Nanobody designs against YabP

The target is YabP, a sporulation protein from the Bacillaceae.

Target sequence: MDSTGGKTVEHDVTMRGRKVIEITGVKQVESFDSEEFLLETVMGFLSIRGQNLQMKNLDVDKGVVSIKGKVYDLVYVDEHGGDKAKGLFSKLFK

Starting nanobody: DVQLVESGGGLVQAGGSLGLSCAASGTIFGIKNMGWYRQAPGKQREMVATSMSSDNLVYADSAKGRFTISRDNAKNTVYLQMNSLKPEDTAVYYCNYLVRLPGGGKEHYWGQGTQVTVSS

In silico complex, binder last:
């Protein structure tokens, strides 16, 4: 239901065959490589880890990112704000 | 430690072209990504193009069709060929390498930046 001045942005994650992930509602790609993507989304920061990850498509204006590769994890890390999530992400492993 | 040296920036008229290069030196255990970012006055730094491998090149929408990233792994050098330049391409361009560390981690290294100014 959109009622906030036409600025409704949906965040979806669609994974096909554990090989391709399409993510919507992406505000910024913070960092990425063949083993990890860190995305700022409208629903918080999302970490995607895997093997041989490739950015198949990036559409910043539409907020869509497509990733190809073998996915291991999808983890949301931000419940208290971006600064804490970025700090947690820079350490990656606890 | 890793040092990045950028070159190729300057002043160019709209419609013109510039080639940027960035060479990495120092102790390099492994390079995961080589890429280019830019920051215009009053704006946040944004990705322009990244080479995740020789066969996996990623471009921002603003760069597609006009910019070409390439890399020479033997020289640890990344290039950005910029064609059909527009005034909105005016920015400081930074190269960025994502480098593998011996302990299993990884780290982004940034160049000092090179100014690209596109006059109308």
């Amino acid at each position: 239901m959109d009622s906030t001045g036409g600025k409704t942005v949906e965040h979806d994650v669609t994974m096909r065959g554990r090989k391709v992930i399409e993510i919507t509602g992406v505000k910024q790609v913070e960092s990425f490589d063949s083993e990890e993507f860190l995305l700022e989304t409208v629903m918080g920061f999302l970490s995607i880890r895997g093997q041989n990850l490739q950015m198949k498509n990036l559409d910043v204006d539409k907020g869509v990112v497509s990733i190809k590769g073998k996915v291991y994890d999808l983890v949301y890390v931000d419940e208290h704000g971006g600064d804490k999530a970025k700090g947690l992400f820079s350490k990656l492993f606890k | 430690d890793v040092q990045l040296v950028e070159s190729g920036g300057g002043l160019v008229q709209a419609g013109g072209s510039l080639g940027l290069s960035c060479a990495a030196s120092g102790t390099i255990f492994g390079i995961k990504n080589m890429g280019w970012y830019r920051q215009a006055p009053g704006k946040q730094r944004e990705m322009v193009a990244t080479s995740m491998s020789s066969d996996n090149l990623v471009y921002a929408d603003s760069a597609k069709g006009r910019f070409t990233i390439s890399r020479d792994n033997a020289k640890n050098t990344v290039y950005l060929q910029m064609n059909s330049l527009k005034p909105e391409d005016t920015a400081v361009y930074y190269c960025n390498y994502l480098v593998r560390l011996p302990g299993g981690g990884k780290e982004h290294y940034w160049g000092q930046g090179t100014q690209v100014t596109v006059s109308s």

The site spans two mostly strand-forming stretches of the target, Glu30 to Phe37 and Leu53 to Leu58, plus helical Leu92. Numbering runs sequentially along each chain, without an antibody scheme. Structures and effects on binding alike are computed from a model's assessment of the interface, and none is measured.

Every swap is made in the binder, on the working design, meaning the best so far. At first this is the starting nanobody, which the model cannot place reliably on the target.

1. Problem: What does L98Y/K106R, both in CDR3, do for the starting nanobody? Solution: It underperforms in silico and is dropped. Tyrosine adds an aromatic ring and arginine keeps the positive charge, but neither version has a dependable pose, so contacts cannot explain the difference.

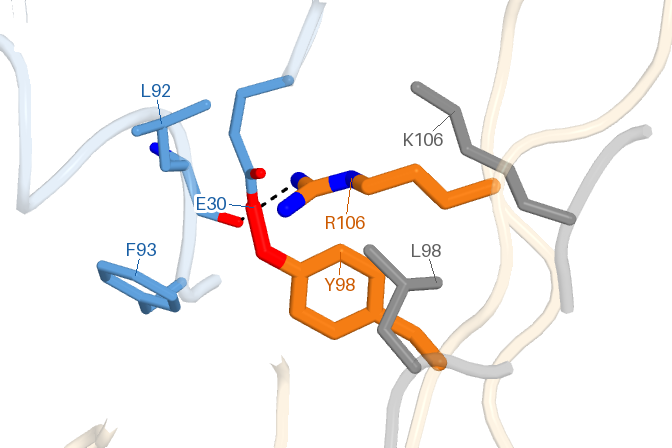
L98Y/K106R near target Glu30, Leu92 and Phe93, with the old binder overlaid on the new pose; close-ups show old side chains in gray, new ones in orange and target residues in blue. Only one of the repeated predictions is pictured each time, with dashes for its possible hydrogen bonds; a bond that most other predictions lack is treated as absent in the text.

2. Problem: How does L98K/K106H fare at the same positions? Solution: The model finds it less likely to bind. The positive charge effectively moves from binder position 106 to 98, and the placement remains too uncertain to say why that loses.

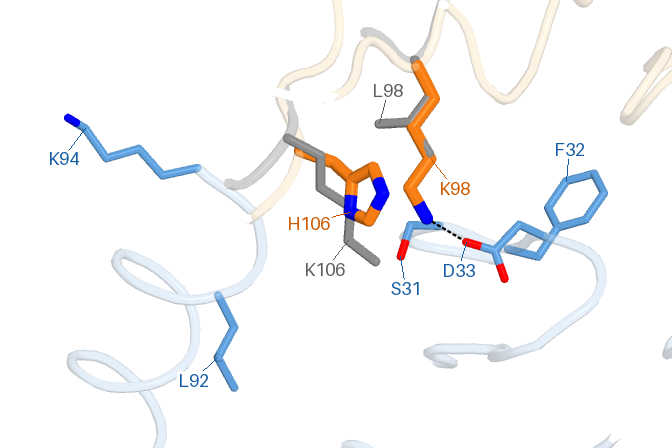
L98K/K106H near target Ser31, Phe32 and Asp33, with the old binder overlaid on the new pose.

3. Problem: What follows from T50S/G105A, in CDR2 and CDR3? Solution: This pair outperforms the start by a wide margin in silico and becomes the working design. A credible pose emerges, with binder Ser50 against target Phe32 and binder Ala105 just grazing target Gly87 and Leu88. Removing threonine's methyl may make room for the ring, while alanine may stiffen CDR3; the credit cannot be divided.

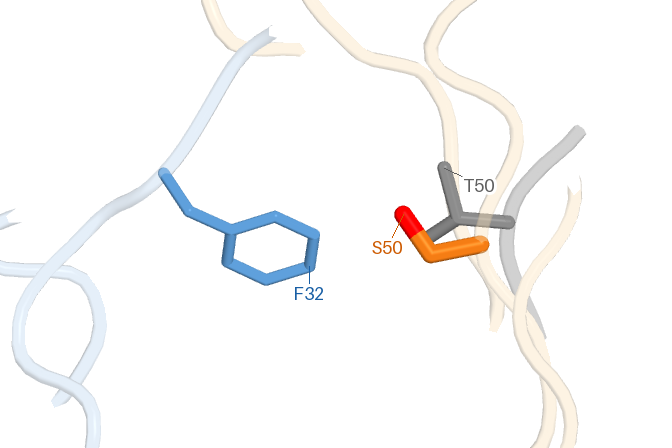
T50S beside target Phe32.

4. Problem: How does G30E/R100K, in CDR1 and CDR3, compare? Solution: It is more likely to bind, by the model, and both swaps are carried forward. Binder position 30 has no lasting target contact before or after, and Lys100 gives up the salt bridge that Arg100 makes with target Glu35. Binder Val58 gains contact with target Phe32, but the contacts do not clearly account for the improvement.

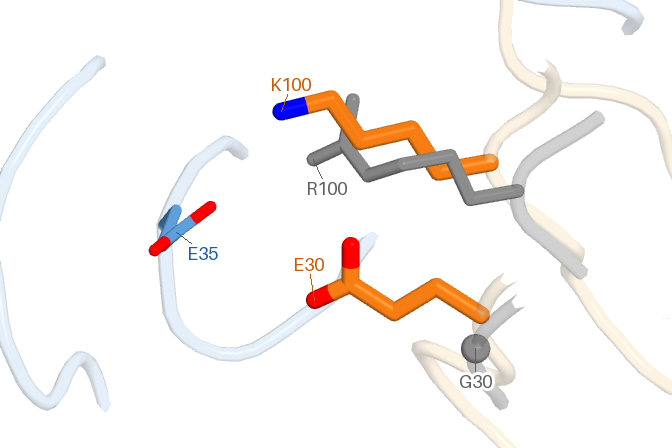
G30E/R100K with target Glu35.

5. Problem: What is the effect of V58Y/L98D, in CDR2 and CDR3? Solution: In silico it badly underperforms the working design. Binder Tyr58 trades valine's contact with target Phe32 for contact and a backbone hydrogen bond at target Leu58. Binder Leu98 rests against target Asp33, whereas Asp98 only brushes target Ser31 and Phe32, and binder His108 loses its hydrogen bond to that serine. Repulsion between the aspartates is plausible, though this pair alone cannot establish it.

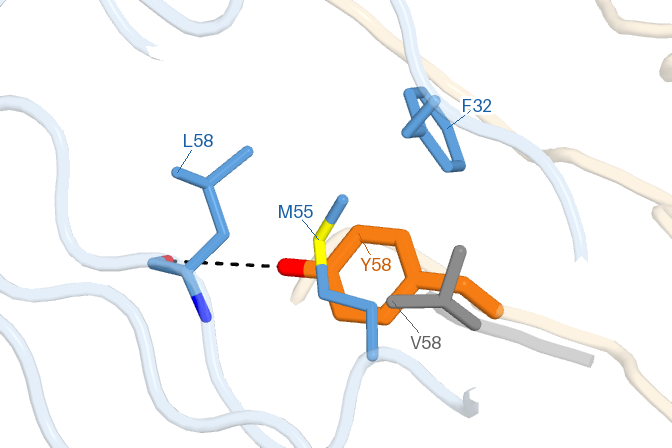
V58Y with target Phe32, Met55 and Leu58.

6. Problem: Where does N33R/L98F, in CDR1 and CDR3, lead? Solution: Binding becomes much less likely, by the model. Binder Arg33 keeps asparagine's hydrogen bond to the backbone of target Phe32, and binder Phe98 spreads across target Ser31 to Asp33. However, the pose shifts: binder Ser50 and Val58 leave target Phe32, and binder Asn56 loses its bond to the target Leu53 backbone. The added bulk may pry CDR2 away.

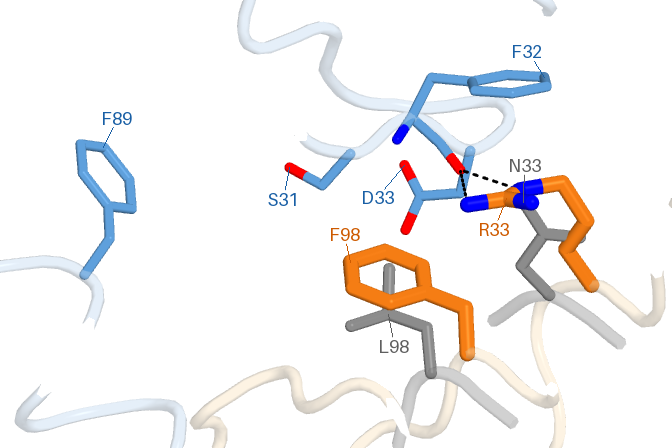
N33R/L98F with target Ser31, Phe32 and Asp33.

7. Problem: How does the model judge S50N/L98H, in CDR2 and CDR3? Solution: It rates the design far less likely to bind. Binder Asn50 still meets target Phe32, and binder His98 adds a hydrogen bond to that residue's backbone while staying against target Asp33. Binder Met52 moves from target Ser34 to Gln54. Little is visibly lost, so the contacts leave the large drop unexplained.

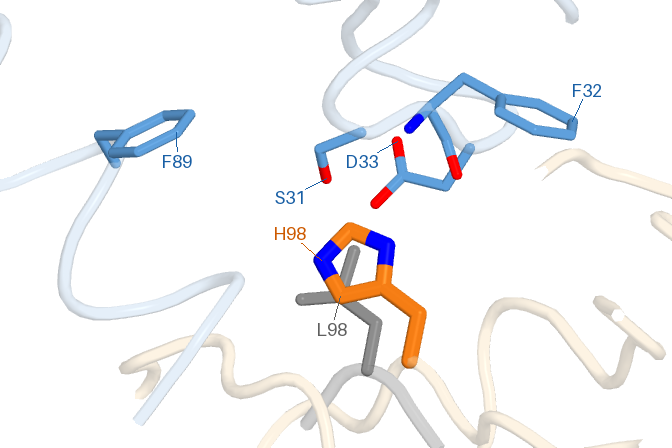
L98H with target Ser31, Phe32 and Asp33.

8. Problem: What does L98T do by itself in CDR3? Solution: The design underperforms heavily in silico. Threonine still touches target Asp33, but the pose moves, costing the hydrogen bonds from binder Asn56 to target Leu53 and binder His108 to target Ser31, as well as binder Val58's contact with target Phe32. This lone swap suggests that leucine's length and nonpolar shape help seat the whole binder.

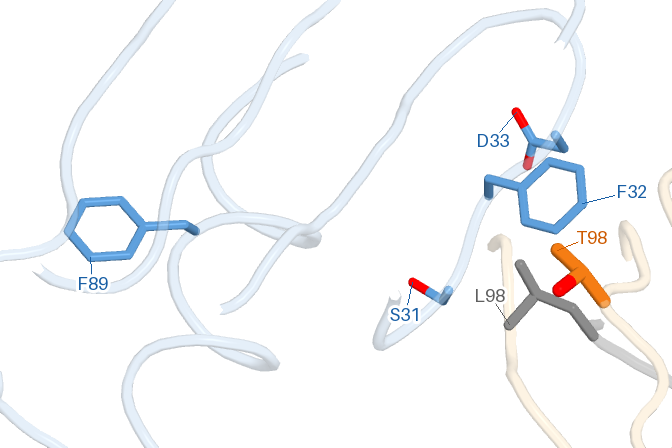
L98T with target Ser31, Phe32 and Asp33.

9. Problem: What comes of K32D/L98R, in CDR1 and CDR3? Solution: By the model, it is much less likely to bind, and no reliable pose remains. Binder Lys32 ordinarily lies against target Asp33 and forms a salt bridge with target Glu35. Aspartate would present like charge to both, though replacing binder Leu98 may be damaging enough by itself.

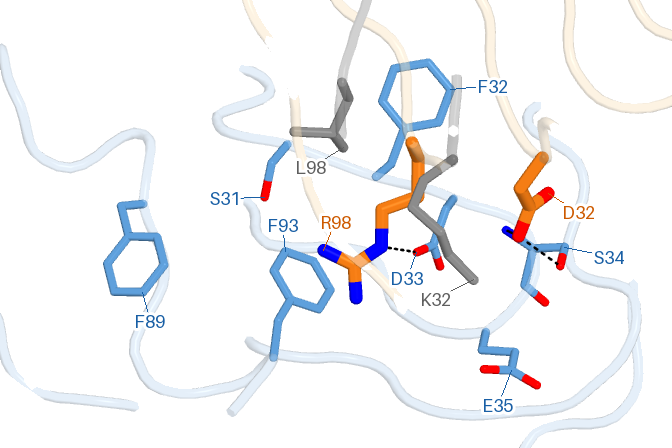
K32D/L98R with target Phe32, Asp33 and Glu35.

10. Problem: How does L98M/H108Y, both in CDR3, perform? Solution: It underperforms sharply in silico, and the model can no longer place it with confidence. In the working design, binder His108 hydrogen-bonds to target Ser31 and the Ser90 backbone, and touches target Lys91 and Leu92. Tyrosine may be too large there, or flexible methionine may be a poor substitute for branched leucine.

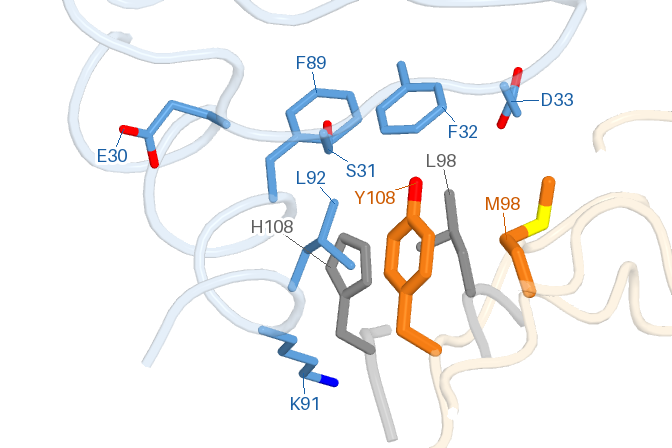
L98M/H108Y with target Ser31, Asp33, Lys91 and Leu92.

11. Problem: What happens with L98D/K106Q in CDR3? Solution: The predicted chance of binding falls steeply, and the pose becomes uncertain. Binder Lys106 forms salt bridges with target Asp33 and Glu36, which neutral glutamine cannot replace. Binder Asp98 also adds negative charge where leucine meets target Asp33, so both swaps probably suit this acidic patch poorly.

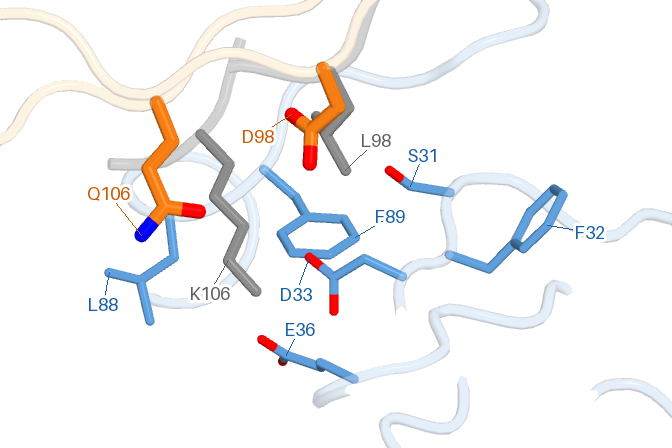
L98D/K106Q overlaid on the earlier pose, with target Asp33 and Glu36.

12. Problem: How does K32N/H108E, in CDR1 and CDR3, turn out? Solution: This design greatly underperforms in silico and has no trustworthy pose. Asparagine cannot keep binder Lys32's salt bridge to target Glu35, and glutamate replaces the histidine ring lying against target Ser31 and Leu92. Together they make the binder more negative, a likely handicap at an acidic site.

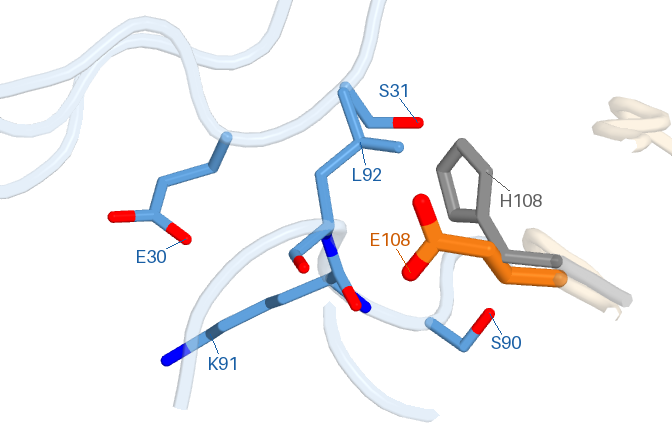
H108E overlaid on the earlier pose, with target Glu30, Ser31 and Leu92.

13. Problem: What does V58Y do by itself in CDR2? Solution: It outperforms the working design in silico and takes its place. Valine touches target Phe32 and Met55; the longer tyrosine lies along target Met55, Asn57 and Leu58 and hydrogen-bonds to the Leu58 backbone. As the pose adjusts, binder Met47 reaches target Leu58, binder Leu98 reaches target Ser31, and binder His108 switches its hydrogen bond from target Ser31 to the Glu30 backbone. Design 5 differs from this one only by L98D, which therefore accounts for its poor showing.

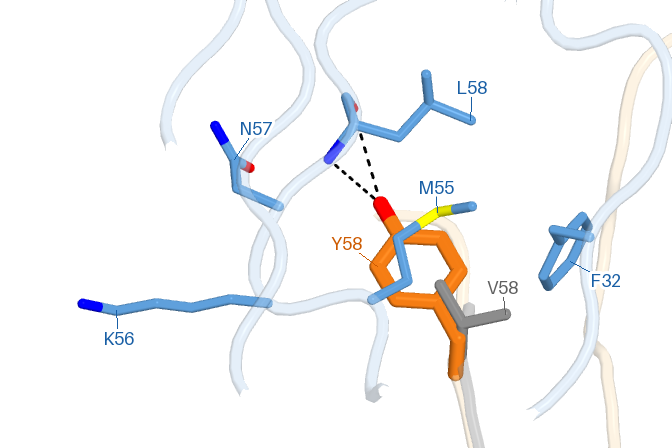
V58Y with target Phe32, Met55, Asn57 and Leu58.

14. Problem: How does N56W/Y58F, both in CDR2, measure up? Solution: It is far less likely to bind, by the model. Binder Phe58 keeps tyrosine's neighbors but, lacking the hydroxyl, loses the bond to the target Leu58 backbone. Binder Trp56 touches target Ser34, Asn52 and Gln54, but gives up asparagine's bond to the target Leu53 backbone. The pose shifts, and nonpolar contact apparently fails to make up for these bonds.

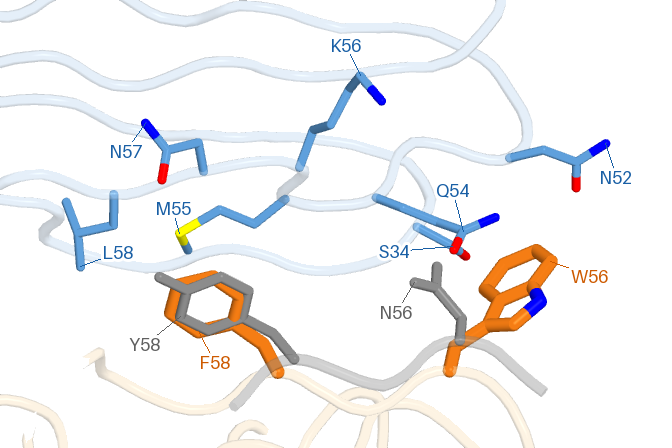
N56W/Y58F with target Ser34, Gln54, Met55 and Leu58.

15. Problem: What results from S50M/N56V in CDR2? Solution: The pair underperforms severely in silico, leaving no dependable placement. Methionine may crowd target Phe32 where binder Ser50 fits, and valine's side chain cannot supply binder Asn56's hydrogen bond to target Leu53. Either could be responsible.

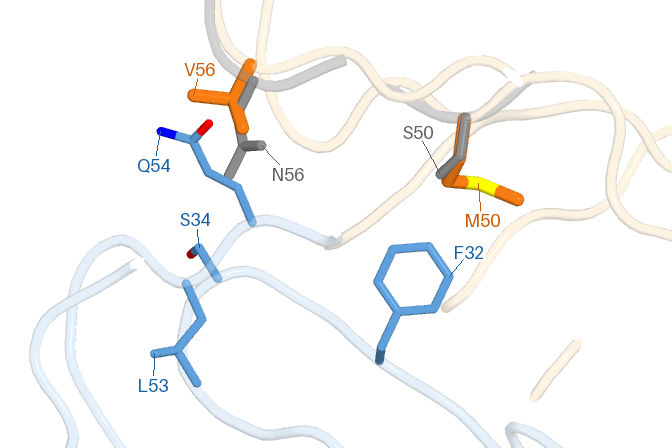
S50M/N56V with target Phe32, Leu53 and Gln54.

16. Problem: What is the effect of Y58P in CDR2? Solution: The model considers binding much less likely. Proline scarcely reaches target Met55, abandons tyrosine's contacts with target Asn57 and Leu58, and may distort the binder's own backbone. The shifted pose also brings binder Asp61 near the like-charged target Asp59. This single swap supports the value of tyrosine's reach.

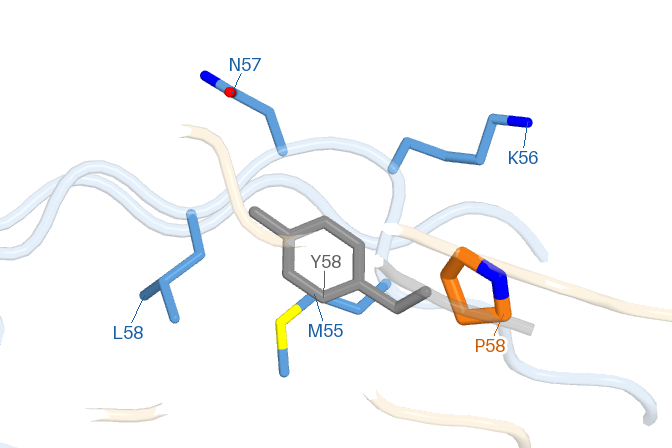
Y58P with target Met55, Asn57 and Leu58.

17. Problem: How does Y58I/K106Y, in CDR2 and CDR3, fare? Solution: It underperforms by a wide margin in silico. The binder adopts a different pose, with its Ile58 against target Val29 and Phe32 and its Tyr106 against target Leu38, Phe45 and Val77. Gone are the hydrogen bond to target Leu58 and the salt bridges to target Asp33 and Glu36, which probably help set the orientation.

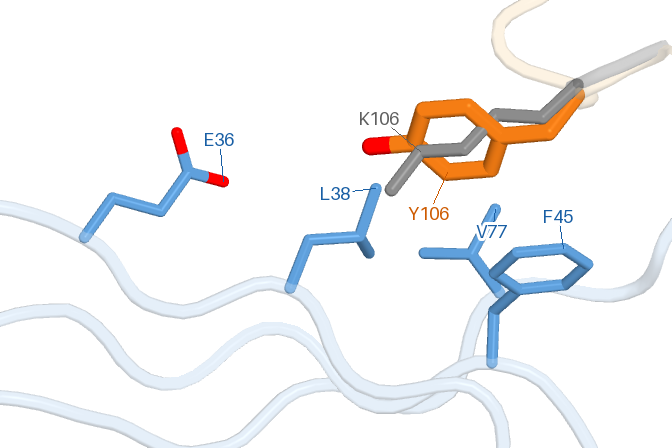
K106Y with target Glu36, Leu38, Phe45 and Val77, the old binder overlaid on the new pose.

18. Problem: What does S50G/E107D, in CDR2 and CDR3, bring? Solution: It is less likely to bind, by the model. Glycine loses binder Ser50's contact with target Phe32, while binder position 107 makes no persistent target contact either way. The pose shifts and binder Tyr58 loses its hydrogen bond to target Leu58. The missing serine side chain is the likelier cause, though it is not tested alone.

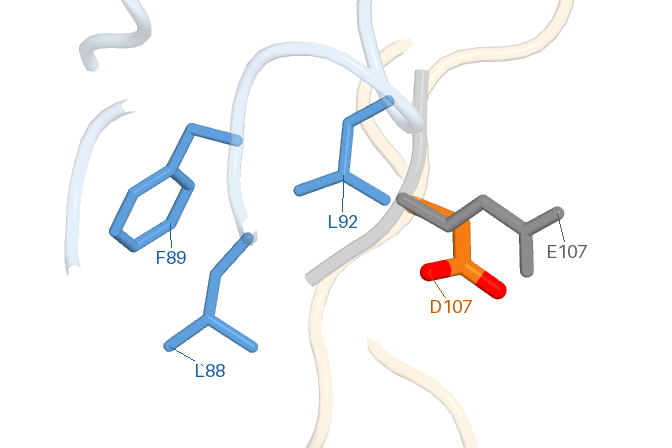
E107D with target Leu88, Phe89 and Leu92.

The best overall is design 13, carrying G30E/T50S/V58Y/R100K/G105A. It far outperforms the start in silico, and the model is confident of its interface.

Final nanobody: DVQLVESGGGLVQAGGSLGLSCAASGTIFEIKNMGWYRQAPGKQREMVASSMSSDNLYYADSAKGRFTISRDNAKNTVYLQMNSLKPEDTAVYYCNYLVKLPGGAKEHYWGQGTQVTVSS

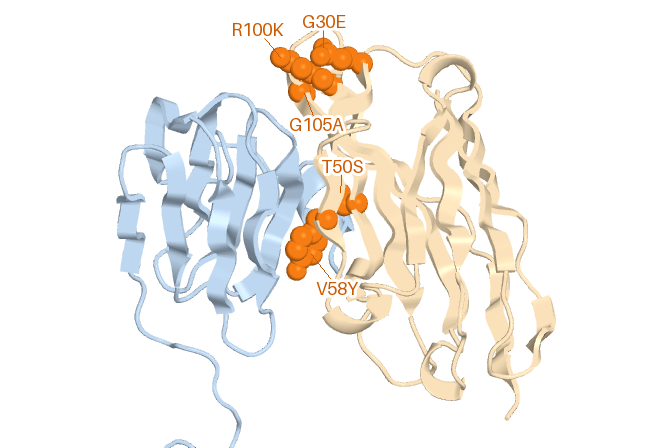
The final complex, with the target in pale blue, the binder in pale orange and side chains that differ from the start as orange spheres.

What does YabP want from a binder? Around target Phe32, the predictions favor a small side chain at binder position 50, with serine the best tried, alongside nonpolar Met47 and Met52. They favor positive charge at binder Lys32 and Lys106, facing target Asp33, Glu35 and Glu36. At binder position 98 they favor leucine, resting against target Ser31 and Asp33; every design replacing it does worse.

The favored interface also hydrogen-bonds to exposed target backbone: binder Asn33 to target Phe32, binder Asn56 to target Leu53, binder Tyr58 to target Leu58 and binder His108 to target Glu30. Tyrosine suits position 58 apparently by combining a broad ring with a hydroxyl, and the binder's framework Trp110 adds nonpolar contact with target Leu92.

The predictions argue most directly against aspartate or threonine at binder position 98 and proline at 58. Evidence from paired swaps, which is less certain, also discourages removing the lysines' charge, replacing Asn56 or His108, and either enlarging Ser50 or reducing it to glycine.